# Side-chain swaps on a minibinder against a DUF7716 domain

A phenylalanine in a loop of the target, a DUF7716 domain-containing protein from Roseobacteraceae, brings its ring into a site that is otherwise largely helical, with aromatic and polar residues in the middle and aspartates at the edges. An 89-residue minibinder faces this site with its beta strands. All structures and effects here come from a structure prediction model, and real binding may differ.

Target sequence: MRISDPTVISFTEMTLADLMASVETYDGDFLLAFTVNDDGTISDDVLVLETDTYSEVDDEYLEFKGRNYTWDVDLYTLQSIKNFAKHYEHSPSRETLVKDAKYYLEFDAFRPRPE

Starting binder: MSPEEVLKNFDKKLREEFGEEKEIKLQSKILSIFVNEEEAIKVLEMLKKVIEELKKNGAEPYVLVYIIEEDGNYYLYIQSRKPKPGEKR

Modelled complex:
């Protein structure tokens, strides 16, 4: 089932940078939904979905503003990504955290350092 | 058994072994613990045993371990998931 009506599912638009900057303030069952640009890169614009507003869904994507978003990662995972990054930098930059998050979304693994 | 259930069961085993003095964090599909060298070896031995039991029961677990050394101690991050296409168990 394709979900294309935002009034059916509760979610918030934001940038991945803003999300990573504040991810530790989230408590509960939230999912990160992301989309891929035409050039194959992960978009900086993401959706945060509240999973308690999701019933059982057979589809693995959400259509929003003409783009398909997939979800595979919860916000607790993003918190772990940030915790892992802090082993290498005391205060990781917003750019570093976005790089770490995008790596995980693509490879389902922590970004190695040094690469 | 789901990857999340593998880590939940392992979290329980670690808490039984090390008690509440160790800070064990289970955040969704990632478990972390900070240990000395002897304890790190024990954690890895316990993880190996869990993996062997799962395989014996017909499962094909895929587990990744990230090890960060800090002044003779270790942060172990343990991830359980399905393998990506092209990854070998």
């Amino acid at each position: 089932m394709r979900i294309s009506d935002p009034t059916v599912i509760s979610f918030t638009e934001m940038t991945l940078a803003d999300l990573m900057a504040s991810v530790e303030t989230y408590d509960g069952d939230f999912l990160l939904a992301f989309t891929v640009n035409d050039d194959g890169t992960i978009s900086d614009d993401v959706l945060v979905l509240e999973t308690d507003t999701y019933s059982e869904v057979d589809d693995e994507y959400l259509e929003f503003k003409g783009r398909n978003y997939t979800w595979d990662v919860d916000l607790y995972t993003l918190q772990s990504i940030k915790n892992f990054a802090k082993h290498y930098e005391h205060s990781p930059s917003r750019e570093t955290l976005v790089k770490d998050a995008k790596y995980y979304l693509e490879f389902d693994a922590f970004r190695p350092r040094p690469e | 058994m789901s990857p999340e259930e593998v880590l939940k069961n392992f979290d329980k085993k670690l808490r039984e072994e090390f008690g509440e003095e160790k800070e064990i964090k289970l955040q969704s599909k990632i478990l972390s613990i900070f240990v000395n060298e002897e304890e790190a070896i024990k954690v890895l031995e316990m993880l190996k045993k869990v993996i062997e039991e799962l395989k014996k029961n017909g499962a094909e677990p895929y587990v990744l371990v990230y090890i960060i050394e800090e002044d003779g101690n270790y942060y172990l991050y343990i991830q359980s998931r399905k393998p990506k296409p092209g990854e070998k168990r």

Every swap is in the binder. Each candidate is compared with the parent sequence, meaning the best design up to that point.

## 1. Y66E + Q79I

Do these swaps send predicted binding up, down or nowhere?

Result: Far down. In the parent sequence, binder Y66 on strand 3 rests against target F84 and F110 and hydrogen-bonds to the F110 backbone. Binder Q79 on strand 4 hydrogen-bonds to target Y104 and the D108 backbone. The model cannot place the candidate reliably. A charge beside aromatic rings may be costly, but this pair alone cannot assign blame.

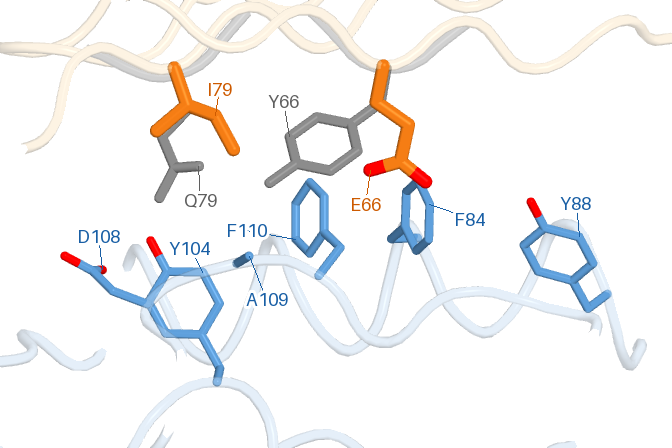
Y66E + Q79I laid onto the parent's pose near target F84, Y104, D108 and F110, with old side chains gray, new ones orange and target residues blue. The close-ups each come from a single predicted structure, whose polar contacts are dashed; the text counts only contacts that most of the models share.

## 2. K29R

Is the binder expected to bind better or worse after K29R?

Result: Neither, it should be similar. Binder K29, in a loop, only grazes target D72, and arginine finds no lasting contact. Exchanging one positive side chain for another seems to matter little here, and the parent sequence stays.

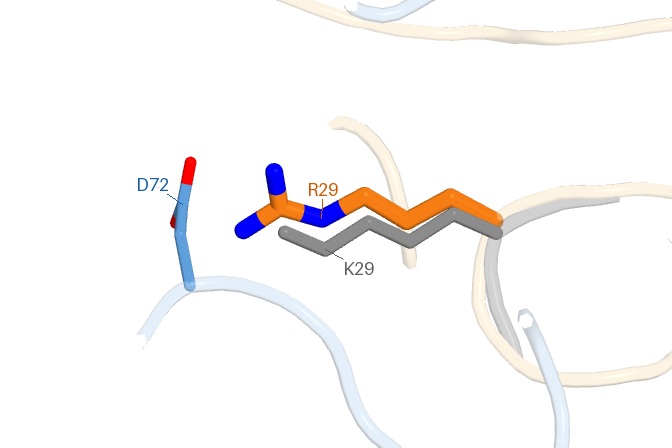
K29R with target D72.

## 3. Q79I

If Q79I is the only difference from the parent sequence, does predicted binding stay the same?

Result: No, it increases. Binder position 79 gives up its hydrogen bonds to target Y104 and D108, and isoleucine settles against target F110. Binder L64 also meets target A109, and binder K84 forms a salt bridge with target D108. A nonpolar, strand-favoring side chain probably suits the neighboring ring better than an amide. This also points to Y66E as the trouble in candidate 1. Q79I is carried forward.

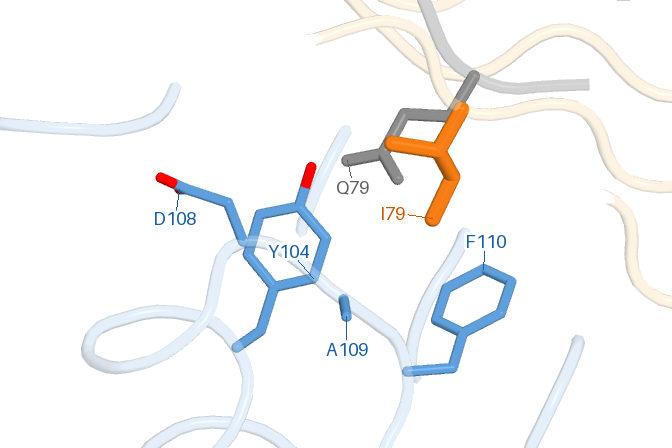
Q79I with target Y104, D108, A109 and F110.

## 4. S28G

Does S28G improve predicted binding?

Result: Yes. In the parent sequence, binder S28 only brushes target D74 and T77, and glycine adds just a light touch on target Y76. The larger changes are next door. Binder K29 gains hydrogen bonds to the target's D72 backbone and T77, and the binder's Q27 backbone bonds to target S80, although binder I30 loses target Y104. Small, flexible glycine may let the loop fit more closely. S28G is kept.

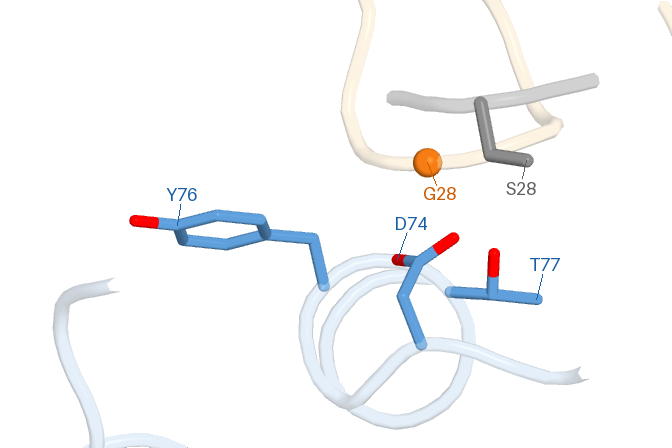
S28G with target D74, Y76 and T77.

## 5. Y77L

What is the predicted effect of Y77L on binding?

Result: Negative, and strongly so. Binder Y77 on strand 4 lies against target F84, H87 and F110 and hydrogen-bonds to H87. With leucine, no reliable binding arrangement emerges. Leucine is hydrophobic but lacks the flat ring and the hydroxyl, so nonpolar character alone appears insufficient. Tyrosine stays.

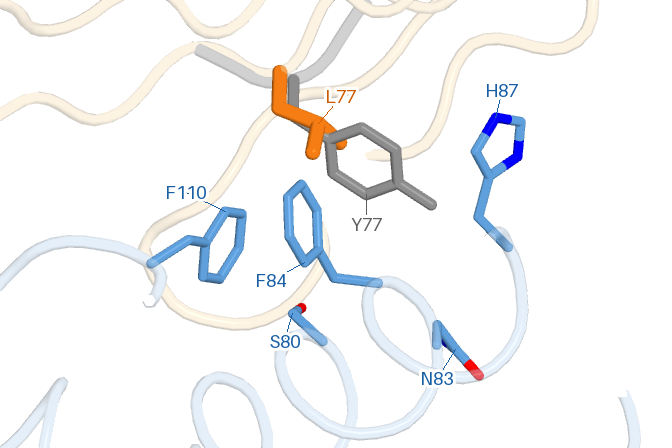
Y77L with target N83, F84, H87 and F110.

## 6. I30V + S32E

Up, down or flat: where does predicted binding go with this pair?

Result: Up. Both positions are on strand 2. Binder I30 contacts target T77, S80 and F110, and the smaller valine keeps S80 and F110. Binder S32 has no stable partner, whereas glutamate reaches far enough to hydrogen-bond to target S80 and N83. Binder E70 gains a hydrogen bond to target H87, and binder Q27 now leans on target S80 instead of bonding to it. The glutamate's reach is a plausible cause, but neither swap is tested alone. Both join the parent sequence.

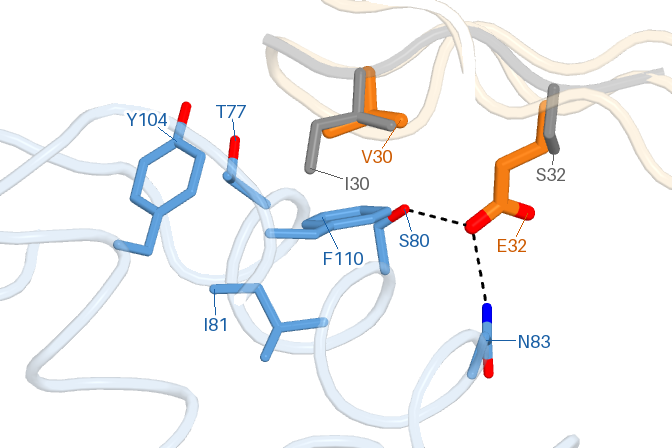
I30V + S32E with target T77, S80, N83 and F110.

## 7. K84P

Should the binder bind better or worse after K84P?

Result: Neither, the prediction is about the same. Binder K84, in a loop, lies against target F107 and D108 and forms a salt bridge with D108. Proline keeps none of this, and binder R81 loses its hydrogen bond to the target's D108 backbone. These edge interactions seem dispensable, perhaps because water competes for them. The parent sequence is unchanged.

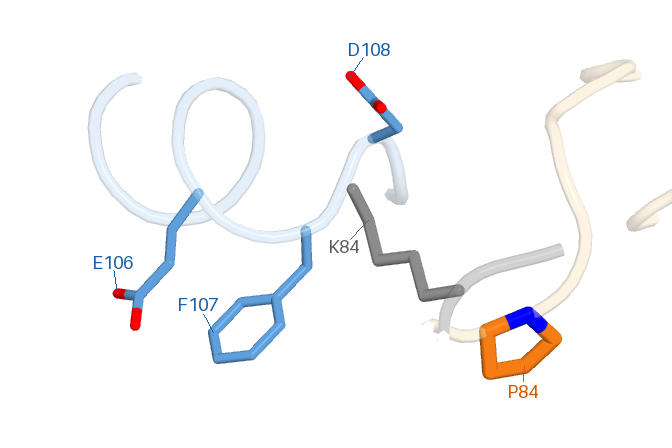
K84P with target E106, F107 and D108.

## 8. V30S

With V30S as the only change, does predicted binding hold steady?

Result: No, it falls sharply. Binder V30 fits against target S80 and F110. Serine hydrogen-bonds to S80 but loses the ring. Binder Q27 also loses its hold on target Q79 and S80, and binder K29 its bond to the target's D72 backbone. The new hydrogen bond apparently cannot replace the nonpolar contact that valine and isoleucine both supply. Valine stays.

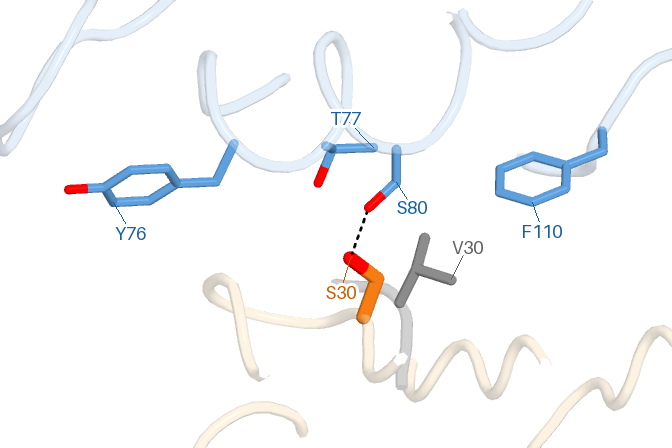
V30S with target T77, S80 and F110.

## 9. Y77G

Is Y77G expected to improve binding?

Result: No, it makes predicted binding much worse. Binder Y77 now touches target N83 as well as F84, H87 and F110, and still hydrogen-bonds to H87. Glycine removes the whole side chain, and the model cannot dock the candidate with any certainty. A gap in the middle of the interface is the likely cost, and glycine may also weaken the strand. The swap is dropped.

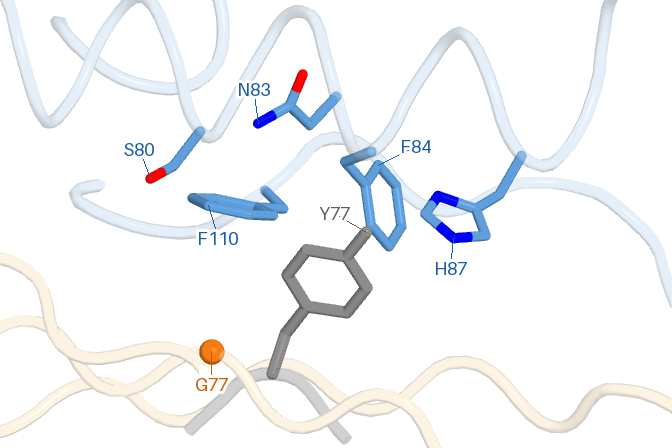
Y77G with target N83, F84, H87 and F110.

## 10. K29R

What does K29R do to predicted binding in the current parent sequence?

Result: Nothing much. Binder K29 now hydrogen-bonds to the target's D72 backbone and, through its own backbone, to target T77. Arginine keeps both and adds a salt bridge with D72. An exposed charge pair may gain little over the same groups in water. Lysine stays.

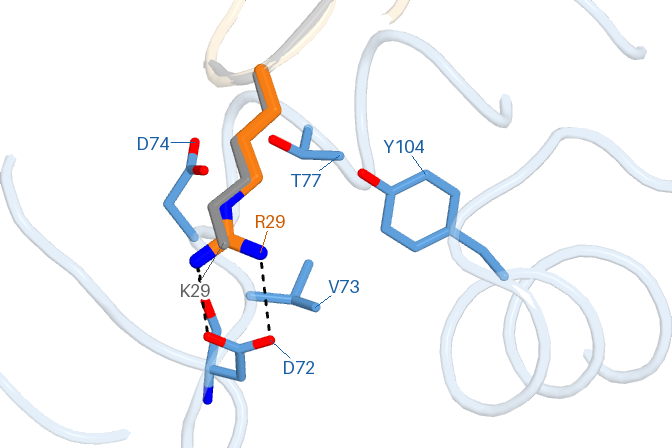
K29R with target D72, D74 and T77.

## 11. K29A

Does K29A move predicted binding up, move it down or leave it flat?

Result: Flat. Alanine at binder position 29 loses the bond to target D72 but keeps the backbone hydrogen bond to target T77. Since lysine, arginine and alanine fare alike, any contribution here probably comes from the backbone. The parent sequence stands.

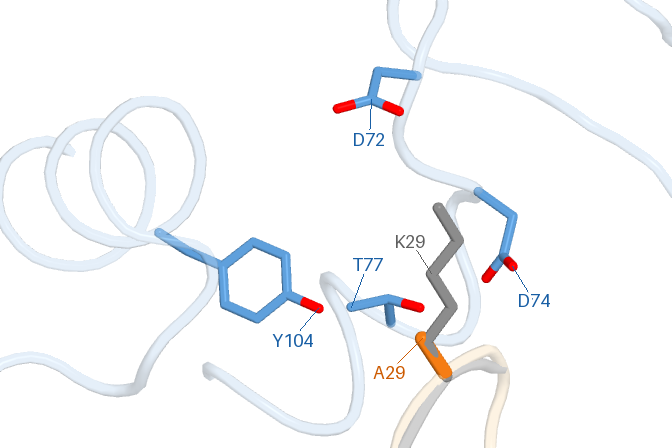
K29A with target D72, D74 and T77.

## 12. E32D + K84Q

Is binding predicted to be better or worse after these swaps?

Result: Much worse. Binder E32 hydrogen-bonds to target S80 and N83, while the shorter aspartate only skims S80. Glutamine at binder position 84 trades lysine's contacts, including the salt bridge with target D108, for a hydrogen bond to the target's F107 backbone. Binder Q27 loses target S80, and binder E70 loses target H87. Because K84P is tolerated, the lost reach at position 32 is the likelier cause, though it is not isolated. Neither swap is kept.

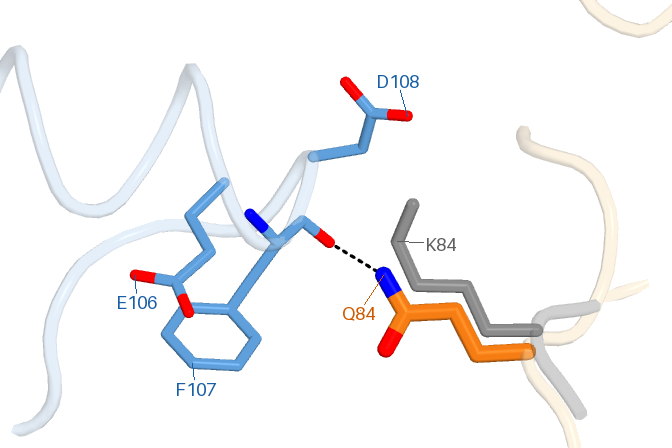
K84Q with target E106, F107 and D108.

## 13. R81G

If only R81G separates the candidate from its parent, is predicted binding the same?

Result: No, it decreases. Binder R81 on strand 4 lies along target D108 and hydrogen-bonds to its backbone, and glycine does neither. Binder K84 also loses target D108, and binder E70 its bond to target H87. Candidate 7 sheds the R81 hydrogen bond and K84's contacts without harm, so the cost may lie in arginine's lost packing or a looser strand. Arginine stays.

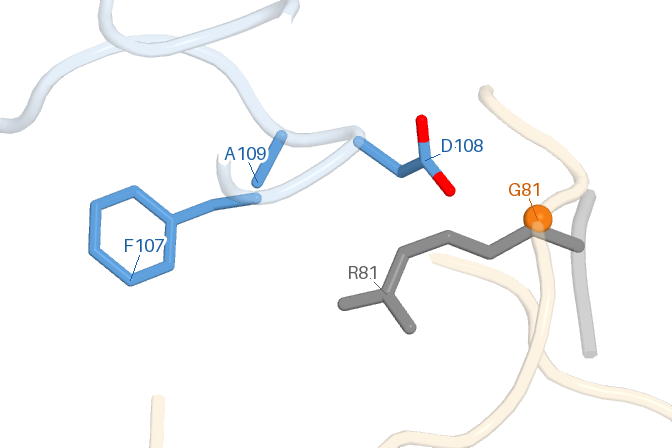
R81G with target F107, D108 and A109.

## 14. G28Q

Does G28Q strengthen predicted binding?

Result: No, it weakens it greatly. Binder G28 sits lightly beside target D74, Y76 and T77. Glutamine presses against D74 and bonds to it through the backbone, while binder Q27 and K84 gain hydrogen bonds to target S80 and the E106 backbone, respectively. However, Q27 loses its bond to target Q79 and its snug fit on S80, and binder K29 loses its backbone bond to target T77. A side chain here probably displaces the loop, which fits glycine also outperforming serine. Glycine stays.

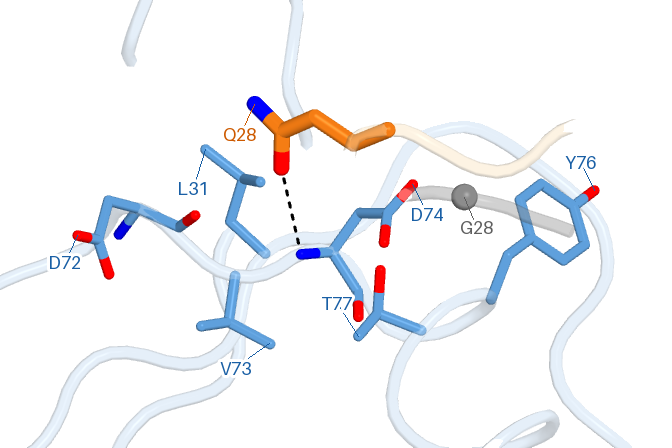
G28Q with target D74, Y76 and T77.

## 15. I79S

What word describes the expected effect of I79S on binding?

Result: Negative, by a wide margin. Binder I79 rests on target F110, whereas serine makes no lasting contact. Binder I68 also loses target Y88, binder E70 its bond to target H87, and binder K84 its salt bridge with target D108. Isoleucine outperforms both serine and glutamine, suggesting that this position needs nonpolar bulk. The swap is discarded.

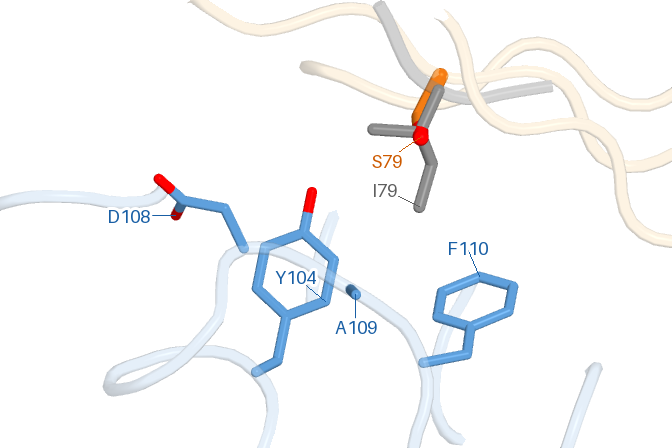
I79S with target Y104, D108, A109 and F110.

## 16. E32R + Y77L

Is predicted binding up, down or flat for this candidate?

Result: Steeply down. The swaps reverse the charge of binder E32, which bonds to target S80 and N83, and remove the binder Y77 ring from target F84, H87 and F110. The model finds no dependable placement. Y77L alone does the same to an earlier parent, so little can be learned about arginine at position 32. The parent sequence stays.

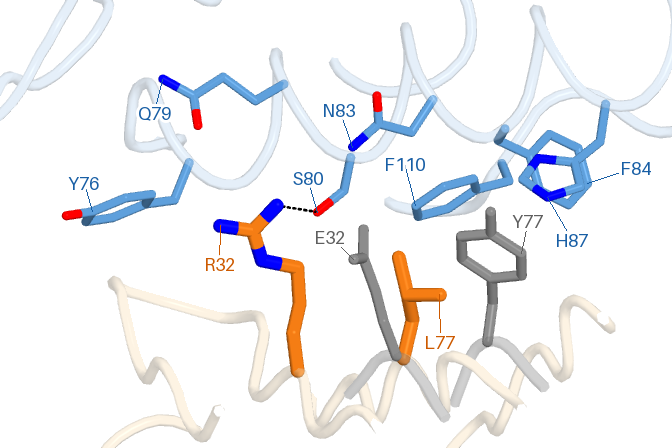
E32R + Y77L with target S80, N83, F84, H87 and F110.

## 17. Q27M + Y77Q

Should the binder do better or worse with these swaps?

Result: Far worse, according to the model. Binder Q27 on strand 1 lies against target Y76 and S80 and hydrogen-bonds to target Q79, a role methionine is poorly equipped to fill. Glutamine at binder position 77 can form hydrogen bonds but has no ring. The candidate's placement is too uncertain to show contacts. Earlier results make Y77Q the main suspect, though the effects are not separated. Both are dropped.

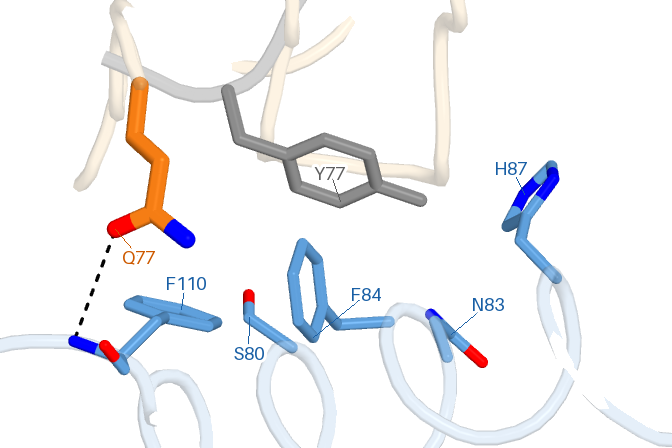
Y77Q with target N83, F84, H87 and F110.

## 18. Y77E

If Y77E is the sole change, does predicted binding remain the same?

Result: No, it drops heavily. Glutamate could in principle bond to target H87 as binder Y77 does, but it brings a charge toward target F84 and F110, and no trustworthy complex is predicted. Every replacement tried here lacks an aromatic ring, which is probably the shared problem. Tyrosine stays.

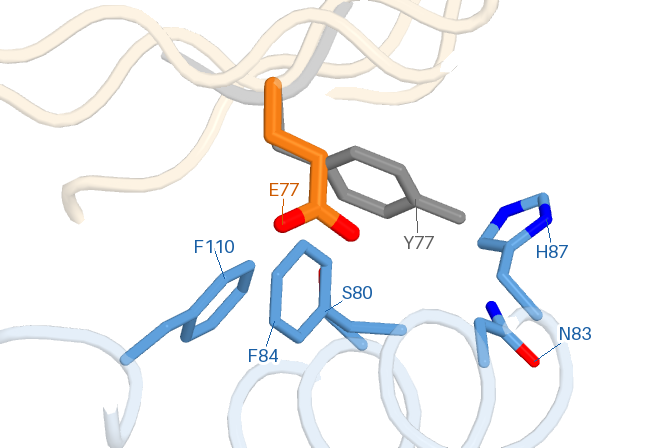
Y77E laid onto the parent's pose near target N83, F84, H87 and F110.

## What the target wants

The best design overall is candidate 6, carrying S28G + I30V + S32E + Q79I. It is predicted to bind far better than the starting binder, and its interface is modelled with confidence.

Final binder: MSPEEVLKNFDKKLREEFGEEKEIKLQGKVLEIFVNEEEAIKVLEMLKKVIEELKKNGAEPYVLVYIIEEDGNYYLYIISRKPKPGEKR

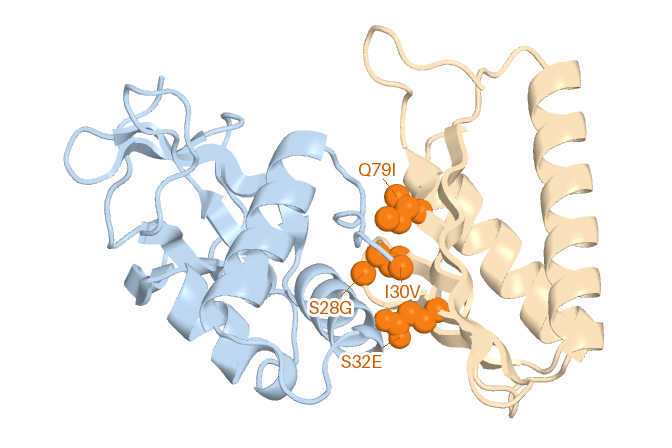
The final complex, with the target pale blue, the binder pale orange and side chains that differ from the start shown as orange spheres.

The predictions favor a binder that covers target F84, H87 and F110 with aromatic and nonpolar side chains. That means tyrosine at binder position 77, probably tyrosine at 66, isoleucine at 79 and a branched nonpolar residue such as valine at 30. Binder L64, I68 and Y75 extend this surface, though none is tested.

Around that core, the predictions favor glycine at binder position 28, arginine over glycine at 81 and, less certainly, glutamate at 32, long enough to reach target S80 and N83. Binder positions 29 and 84 tolerate change, and their salt bridges appear to add little.

The modelled results argue against removing the ring at binder position 77, putting small polar residues or charges against target F110, and crowding the loop at binder position 28. An added hydrogen bond is not expected to make up for a poorer fit.